# Reading a nanobody interface with ribosomal protein bS20

The target is bacterial bS20, an RNA-binding protein of the small ribosomal subunit. The site is a mostly helical surface where alanines lie among larger hydrophobic and charged residues.

Target sequence: MANHKSAMKRIKQTAKRTERNKHERSTLRTFIKRVREAVATKDQEAAKAALAVAIPVIDGAATKGIIHSSNASRNVSRLTKLVNTLG

Starting nanobody: EVQLVESGGGLVQPGGSLRLSCAASGFSIRGSGIIGWVRRAPGKGEELVARLYINVDDTSYADSVKGRFTISADISKNTAYLQMNSLRVEDTAVYYCAKLVYLPSRGRILPDYWGQGTLVTVSS

In silico complex, binder last:
């Protein structure tokens, strides 16, 4: 059974992890939004650039446990198809 | 510390070939997403001649070099390359390897970091 100091350490670590995960999800959504916005402008080079920097963020989110790996693969596939509609 | 070190420049005759190398340190080429080559020639200013969208396995070239230059990377060596074929006198320039960023507010791809450059001289 954890003593008071061990329980406080776990509470602090959980709060720190929760805040980091919230930030990571916000970052993930931002990069995905940027791909969609770039496609909306019909600028193929901008869309490719936005996708190129988004993919490591999406894959990294899966590695960190922010999203499931199947979710990451689906997002990358859908965004890639979306970018490919420009050319 | 982010560092890019270019090599492989030199003197070559028109129609010749050179291969430039760019050893990156302080960041991962895979994690950066976009790497490119910029050249600076007298009278033309700076020109982004090649971009590699590493995570989408795609490239983009300036019209002036399309079909003659090929950008590539070896992720395991954290190194990018520029193969230059059918070189012309107008390709004479200092060539810089660049870590590129996408600026969504401007819809632009711009150099974030670049190296010291390597001189390519195309002359008969």
């Amino acid at each position: 059974m954890a003593n008071h100091k061990s329980a406080m350490k776990r509470i602090k670590q959980t709060a720190k992890r929760t805040e980091r995960n919230k930030h990571e999800r916000s970052t993930l959504r931002t990069f995905i939004k940027r791909v969609r916005e770039a496609v909306a402008t019909k600028d193929q080079e901008a869309a490719k650039a936005a996708l190129a920097v988004a993919i490591p963020v999406i894959d990294g989110a899966a590695t960190k446990g922010i999203i499931h790996s199947s979710n990451a693969s689906r997002n990358v596939s859908r965004l890639t198809k979306l970018v490919n509609t420009l050319g | 510390e982010v560092q890019l070190v270019e090599s492989g420049g030199g003197l070559v005759q028109p129609g010749g070939s050179l291969r430039l190398s760019c050893a990156a340190s302080g960041f991962s080429i895979r994690g950066s997403g976009i790497i490119g080559w910029v050249r600076r020639a007298p009278g033309k200013g700076e020109e982004l001649v090649a971009r590699l969208y590493i995570n989408v396995d795609d490239t983009s070239y300036a019209d002036s070099v399309k079909g003659r230059f090929t950008i590539s990377a070896d992720i395991s060596k954290n190194t990018a390359y520029l193969q230059m074929n059918s070189l012309r006198v107008e390709d004479t320039a200092v060539y810089y390897c660049a870590k590129l960023v996408y600026l969504p507010s401007r819809g632009r791809i711009l150099p974030d970091y670049w190296g010291q450059g390597t001189l390519v001289t195309v002359s008969s």

Numbering is sequential along each chain rather than by an antibody scheme. Structures and binding changes alike are computed predictions, not measurements. Each candidate is built from the best design so far, the incumbent, and compared with it.

## 1. Y53→F

Engineered into the starting design, Y53→F is predicted to preserve binding. This CDR2 tyrosine hydrogen-bonds to target E45 and rests against K48, A49 and A52. Phenylalanine loses the hydrogen bond but touches all four residues, suggesting that the ring matters more than its hydroxyl. The start remains the incumbent.

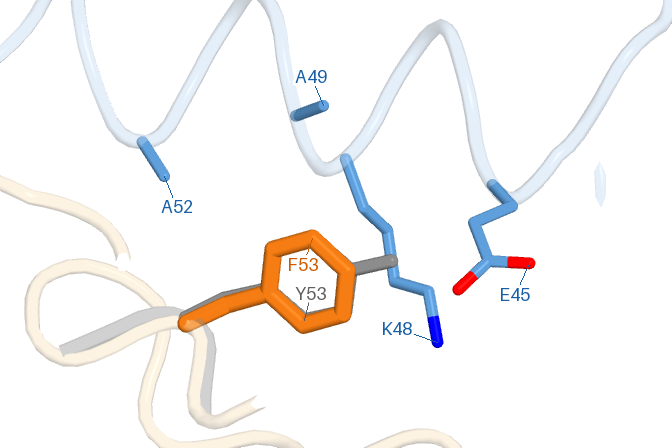
Y53→F, with the old side chain gray, the new one orange, and target E45, K48, A49 and A52 blue. These views use one predicted model apiece and draw its polar contacts as dashes; the text goes by what most predictions agree on, which may be fewer bonds.

## 2. D58→L

Should D58→L be adopted, the target is expected to be held more weakly. In CDR2, D58 lies against target K48 and forms a salt bridge with it. Leucine cannot pair with that charge, a plausible cause, although the variant has no reliable modelled pose. D58 stays.

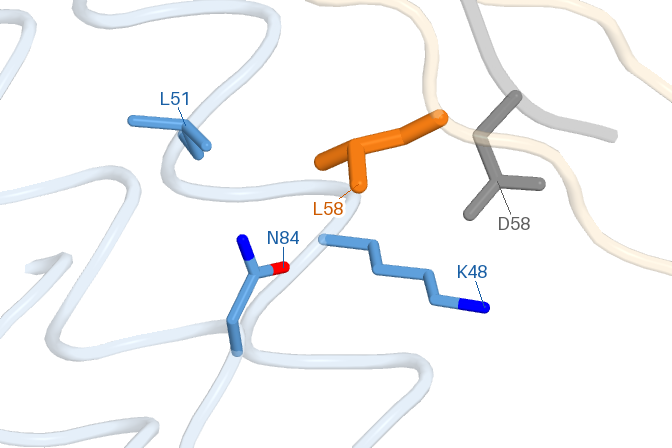
D58→L beside target K48, L51 and N84.

## 3. R51→T + Y102→F

For R51→T + Y102→F, the prediction flags a possible affinity loss. R51 in CDR2 forms a salt bridge with target E45, while Y102 in CDR3 covers target A46, A49 and A50. A charge and a hydroxyl disappear together and the pose is uncertain, so neither can be singled out. The pair is dropped.

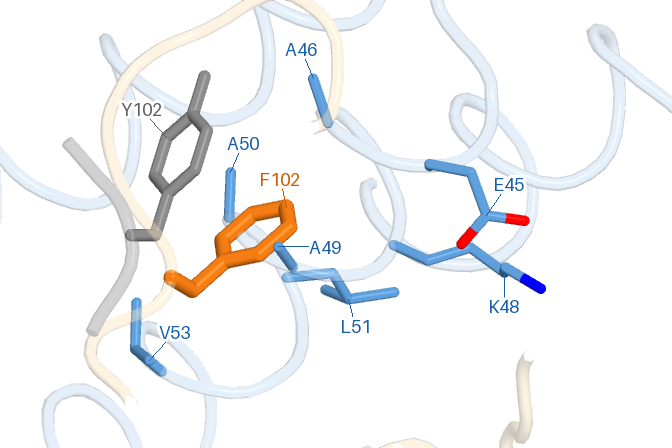
Y102→F, overlaid on the incumbent's pose, near target A46, A49, A50 and V53.

## 4. G33→A + Y102→S

The G33→A + Y102→S variant's computed affinity appears far lower than the incumbent's. G33 in CDR1 only grazes target A52. Alanine there could restrict the loop, while serine removes the ring covering the target's alanines. Either might explain why no convincing pose emerges, and neither is kept.

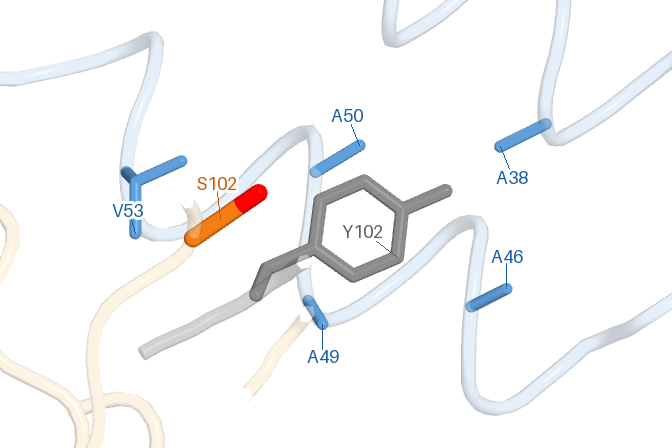
Y102→S, overlaid on the incumbent's pose, near target A46, A49, A50 and V53.

## 5. V56→L

Where V56→L is made, predicted affinity climbs. Valine in CDR2 touches target L51 and A52. Leucine, one carbon longer, keeps both and also reaches target K48, probably using the hydrocarbon part of the lysine as packing surface. This candidate becomes the incumbent.

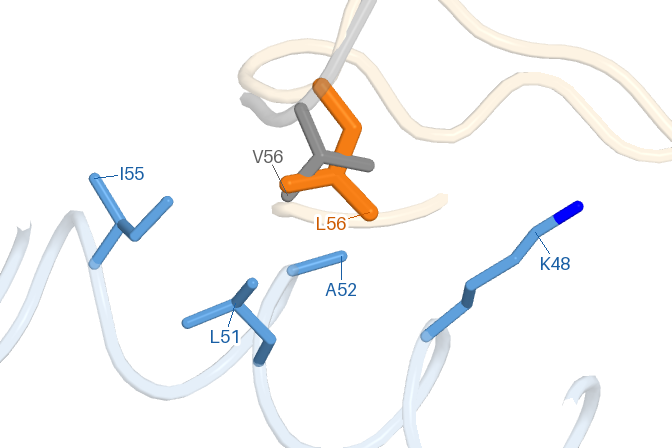
V56→L beside target K48, L51, A52 and I55.

## 6. L56→W

Introduced into the incumbent, L56→W greatly loosens modelled binding. Leucine fits against target K48, L51 and A52, whereas the tryptophan variant cannot be placed with confidence. Its rigid double ring is presumably too bulky here. L56 stays.

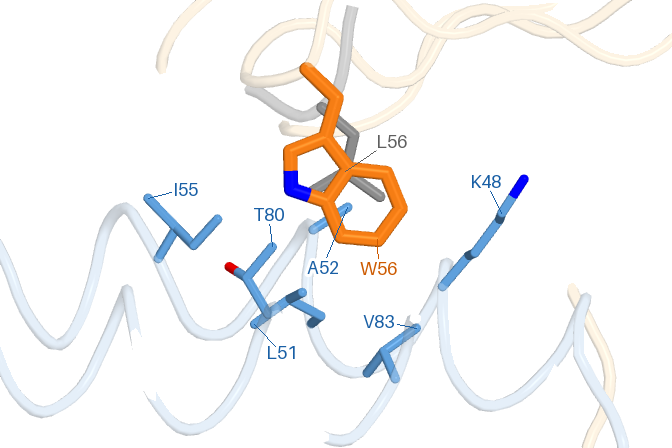
L56→W beside target K48, L51, A52, I55, T80 and V83.

## 7. L56→I

Should L56→I be adopted, the target is expected to be held about as tightly. Isoleucine retains target K48 and L51 but loses A52, whose backbone gains a hydrogen bond from binder N55. Both isomers reach K48, which may be what separates them from valine. The incumbent keeps leucine.

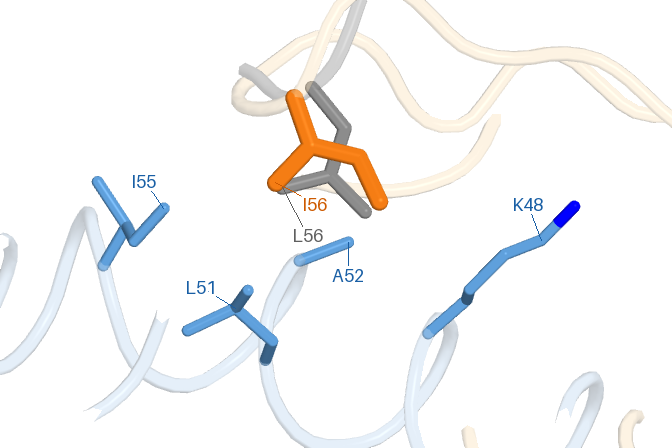
L56→I beside target K48, L51, A52 and I55.

## 8. Y102→L

For Y102→L, the computation points to a possible affinity loss. Tyrosine spans target A46, A49 and A50, while the leucine variant has no dependable pose. Alanines leave a shallow surface, which a flat ring may cover better than a branched chain does. Y102 stays.

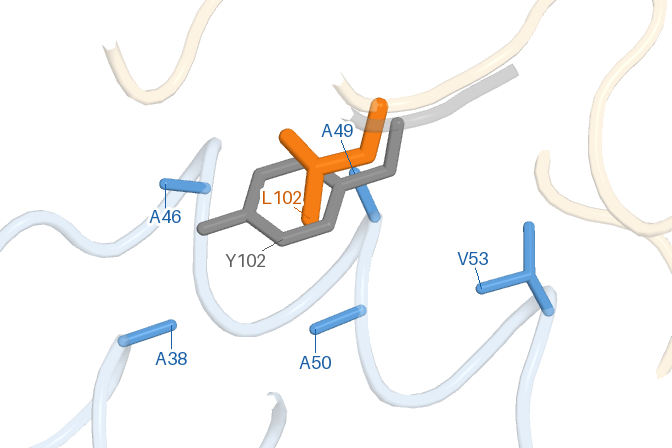
Y102→L beside target A38, A46, A49, A50 and V53.

## 9. Y53→F + L103→D

The Y53→F + L103→D variant's predicted affinity appears far higher than the incumbent's. F53 again trades the hydrogen bond to target E45 for packing, and binder I109 loses contact with target A49. Position 103 in CDR3 makes no lasting target contact before or after.

These contacts do not explain the gain. Since Y53→F alone is neutral in the starting design, aspartate is the likelier contributor, perhaps through loop shape or long-range electrostatics, but this candidate does not isolate it. Both substitutions are carried forward.

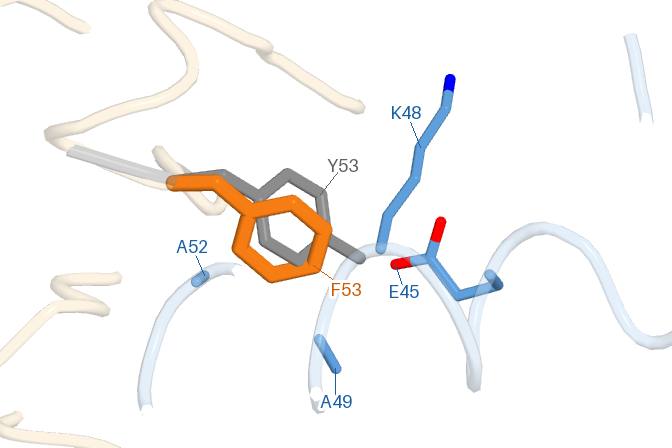
Y53→F beside target E45, K48, A49 and A52.

## 10. L56→I + R106→T

Where L56→I + R106→T is made, computed affinity is roughly preserved. Isoleucine again holds target K48 and L51 while giving up A52. In CDR3, neither arginine nor threonine at 106 steadily touches the target, which fits the lack of effect. The incumbent is unchanged.

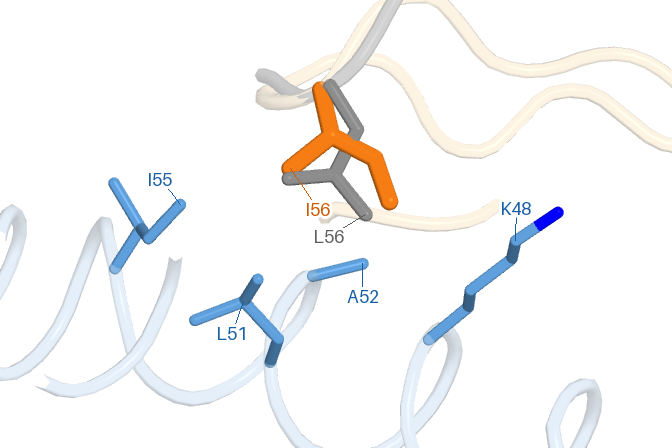
L56→I beside target K48, L51, A52 and I55.

## 11. L56→V

Built into the incumbent, L56→V is predicted to loosen binding. Valine no longer reaches target K48, and binder Y102 loses target V53. New contacts, from binder S60 to target E45 and from binder I109 to target E45 and A49, apparently do not compensate. This supports the value of reach at 56, and leucine stays.

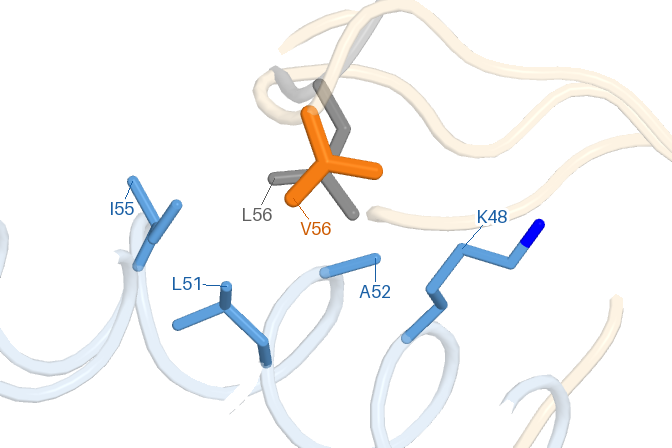
L56→V beside target K48, L51, A52 and I55.

## 12. Y102→L

Should Y102→L be adopted in this incumbent, a weaker hold is predicted. Tyrosine now covers target A46, A49, A50 and V53. Leucine keeps only A49 and A50, so it seems too small to span both ends of the patch. It is set aside.

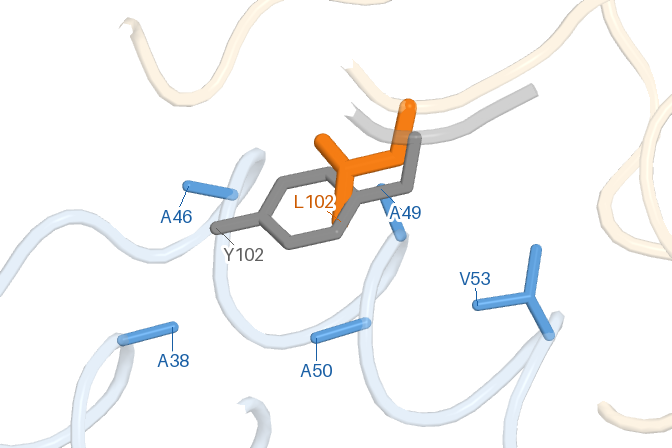
Y102→L beside target A38, A46, A49, A50 and V53.

## 13. Y102→R

For Y102→R, the prediction signals a possible affinity loss. Arginine touches target A49 and A50 and hydrogen-bonds to the backbone of A46, but lacks tyrosine's packing against A46 and V53. A polar bond from a flexible chain seems a poor exchange for the ring's coverage. Y102 stays.

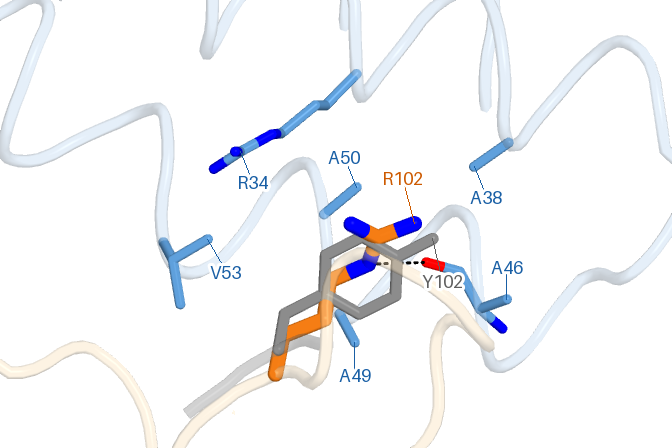
Y102→R beside target R34, A38, A46, A49, A50 and V53.

## 14. Y102→I

The Y102→I variant's modelled affinity seems far lower than the incumbent's. No trustworthy pose replaces tyrosine's fit over the target's alanines and V53. Isoleucine branches next to the backbone and may fit even less readily than leucine, so hydrophobicity alone appears insufficient. The incumbent stands.

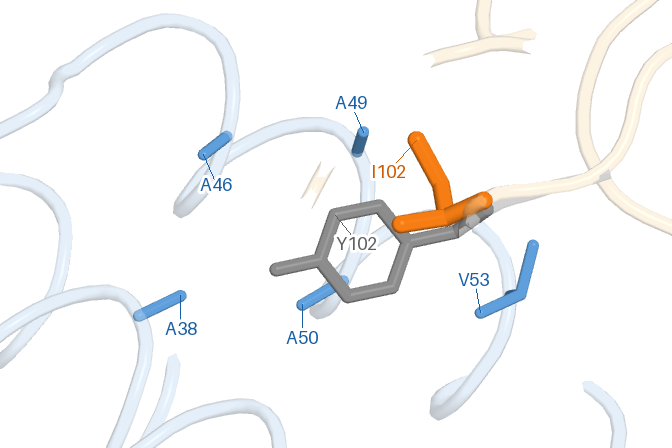
Y102→I, overlaid on the incumbent's pose, near target A46, A49, A50 and V53.

## 15. N55→M

Where N55→M is made, predicted affinity rises. This CDR2 position touches target I55 before and after, and binder I34 in CDR1 gains contact with target A52. Flexible, nonpolar methionine plausibly suits an isoleucine neighbour better than a polar amide does. This candidate becomes the incumbent.

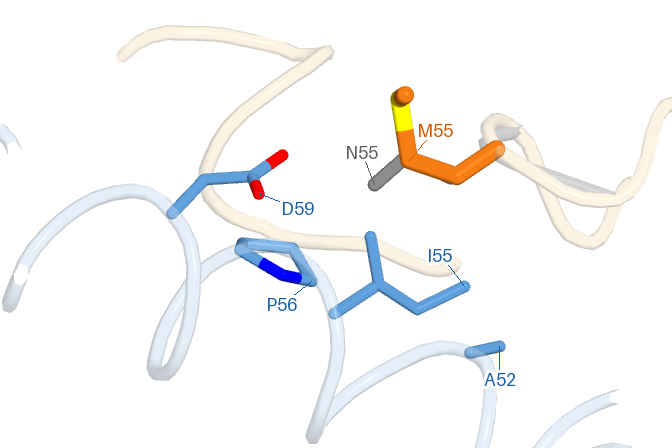
N55→M beside target A52, I55, P56 and D59.

## 16. F53→Y

Engineered into the incumbent, F53→Y leaves computed binding about the same. The ring still meets target E45, K48, A49 and A52, and the hydrogen bond to E45 returns, while binder I34 loses target A49. The two rings again look interchangeable, strengthening the inference that L103→D drives the gain in candidate 9. F53 stays.

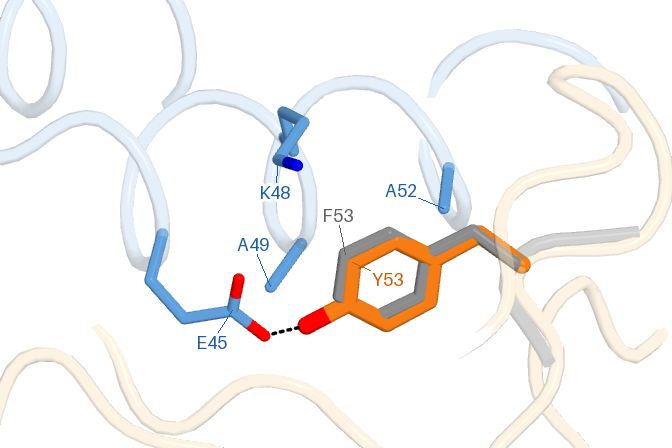
F53→Y beside target E45, K48, A49 and A52.

## 17. G31→I

Should G31→I be adopted, the target is expected to be held about equally tightly. Glycine in CDR1 only brushes target P56, and isoleucine does no more, while binder I34 loses target A52. The added bulk seems to find nothing to bury against, and G31 stays.

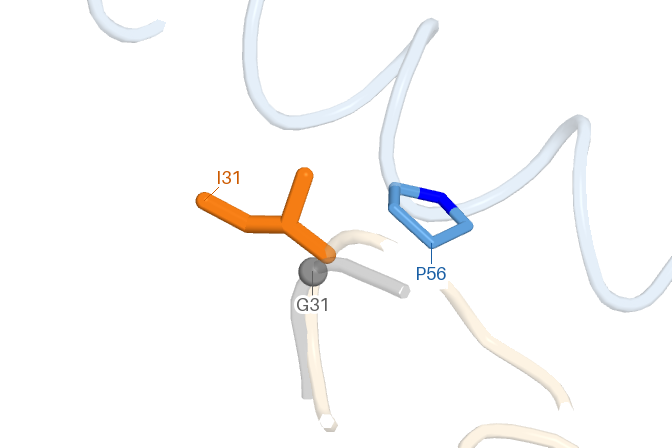
G31→I beside target P56.

## 18. R30→W + Y102→E

For R30→W + Y102→E, the prediction flags a possible large affinity loss. R30 in CDR1 forms a salt bridge with target D59, which tryptophan cannot make. Glutamate puts a charge where Y102 covers a nonpolar patch. Both could hurt, but the pose is unresolved and their effects cannot be separated. Neither is kept.

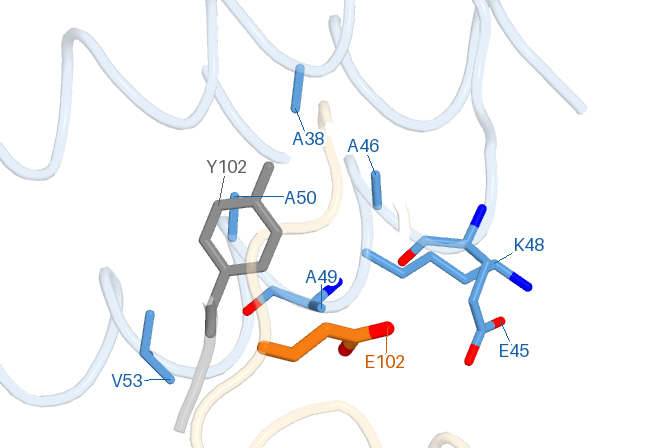
Y102→E, overlaid on the incumbent's pose, near target E45, A46, A49, A50 and V53.

## 19. Y102→I

With binder M55 present, the Y102→I variant's predicted affinity again appears far lower than the incumbent's. Tyrosine's contacts with target A46, A49, A50 and V53 give way to an uncertain pose. The improved CDR2 apparently cannot make up for the missing ring, and Y102 stays.

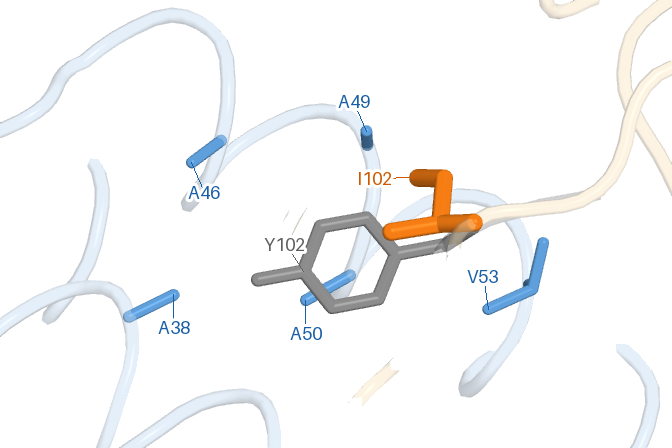
Y102→I, overlaid on the incumbent's pose, near target A46, A49, A50 and V53.

## What the target wants from a binder

The best design in the series is candidate 15, which carries Y53→F + N55→M + V56→L + L103→D. It is predicted to bind far better than the start, with a confidently modelled interface.

Final nanobody: EVQLVESGGGLVQPGGSLRLSCAASGFSIRGSGIIGWVRRAPGKGEELVARLFIMLDDTSYADSVKGRFTISADISKNTAYLQMNSLRVEDTAVYYCAKLVYDPSRGRILPDYWGQGTLVTVSS

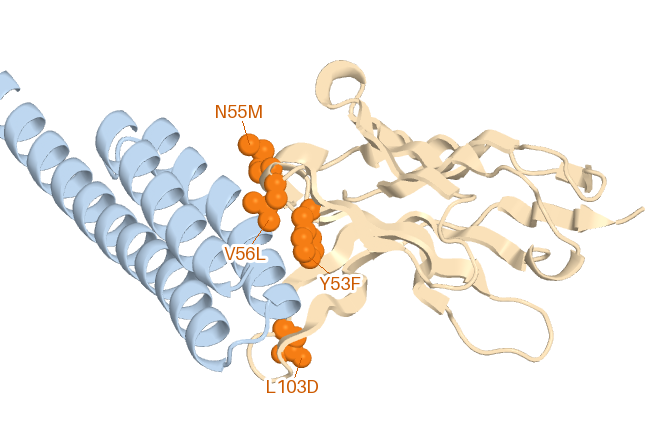
The final complex, with the target pale blue, the binder pale orange and side chains that differ from the start as orange spheres.

The predictions favor aromatic rings over the target's alanine-rich surface. Binder position 53 accepts phenylalanine or tyrosine, while 102 prefers tyrosine to leucine, arginine and especially isoleucine. Nearby, they favor methionine at 55 against target I55, and leucine or isoleucine at 56, reaching target K48 and L51. Binder I34 and P104 add packing, the latter against target R34, but neither is varied.

Salt bridges flank this core, joining binder D58, R51 and R30 to target K48, E45 and D59, respectively. The predictions favor keeping these charges, although only D58 is tested alone. They also appear to favor aspartate at binder position 103, for reasons the contacts do not reveal. The binder changes they argue against are valine or tryptophan at 56, a hydrophobic replacement for D58, and loss of the ring at 102.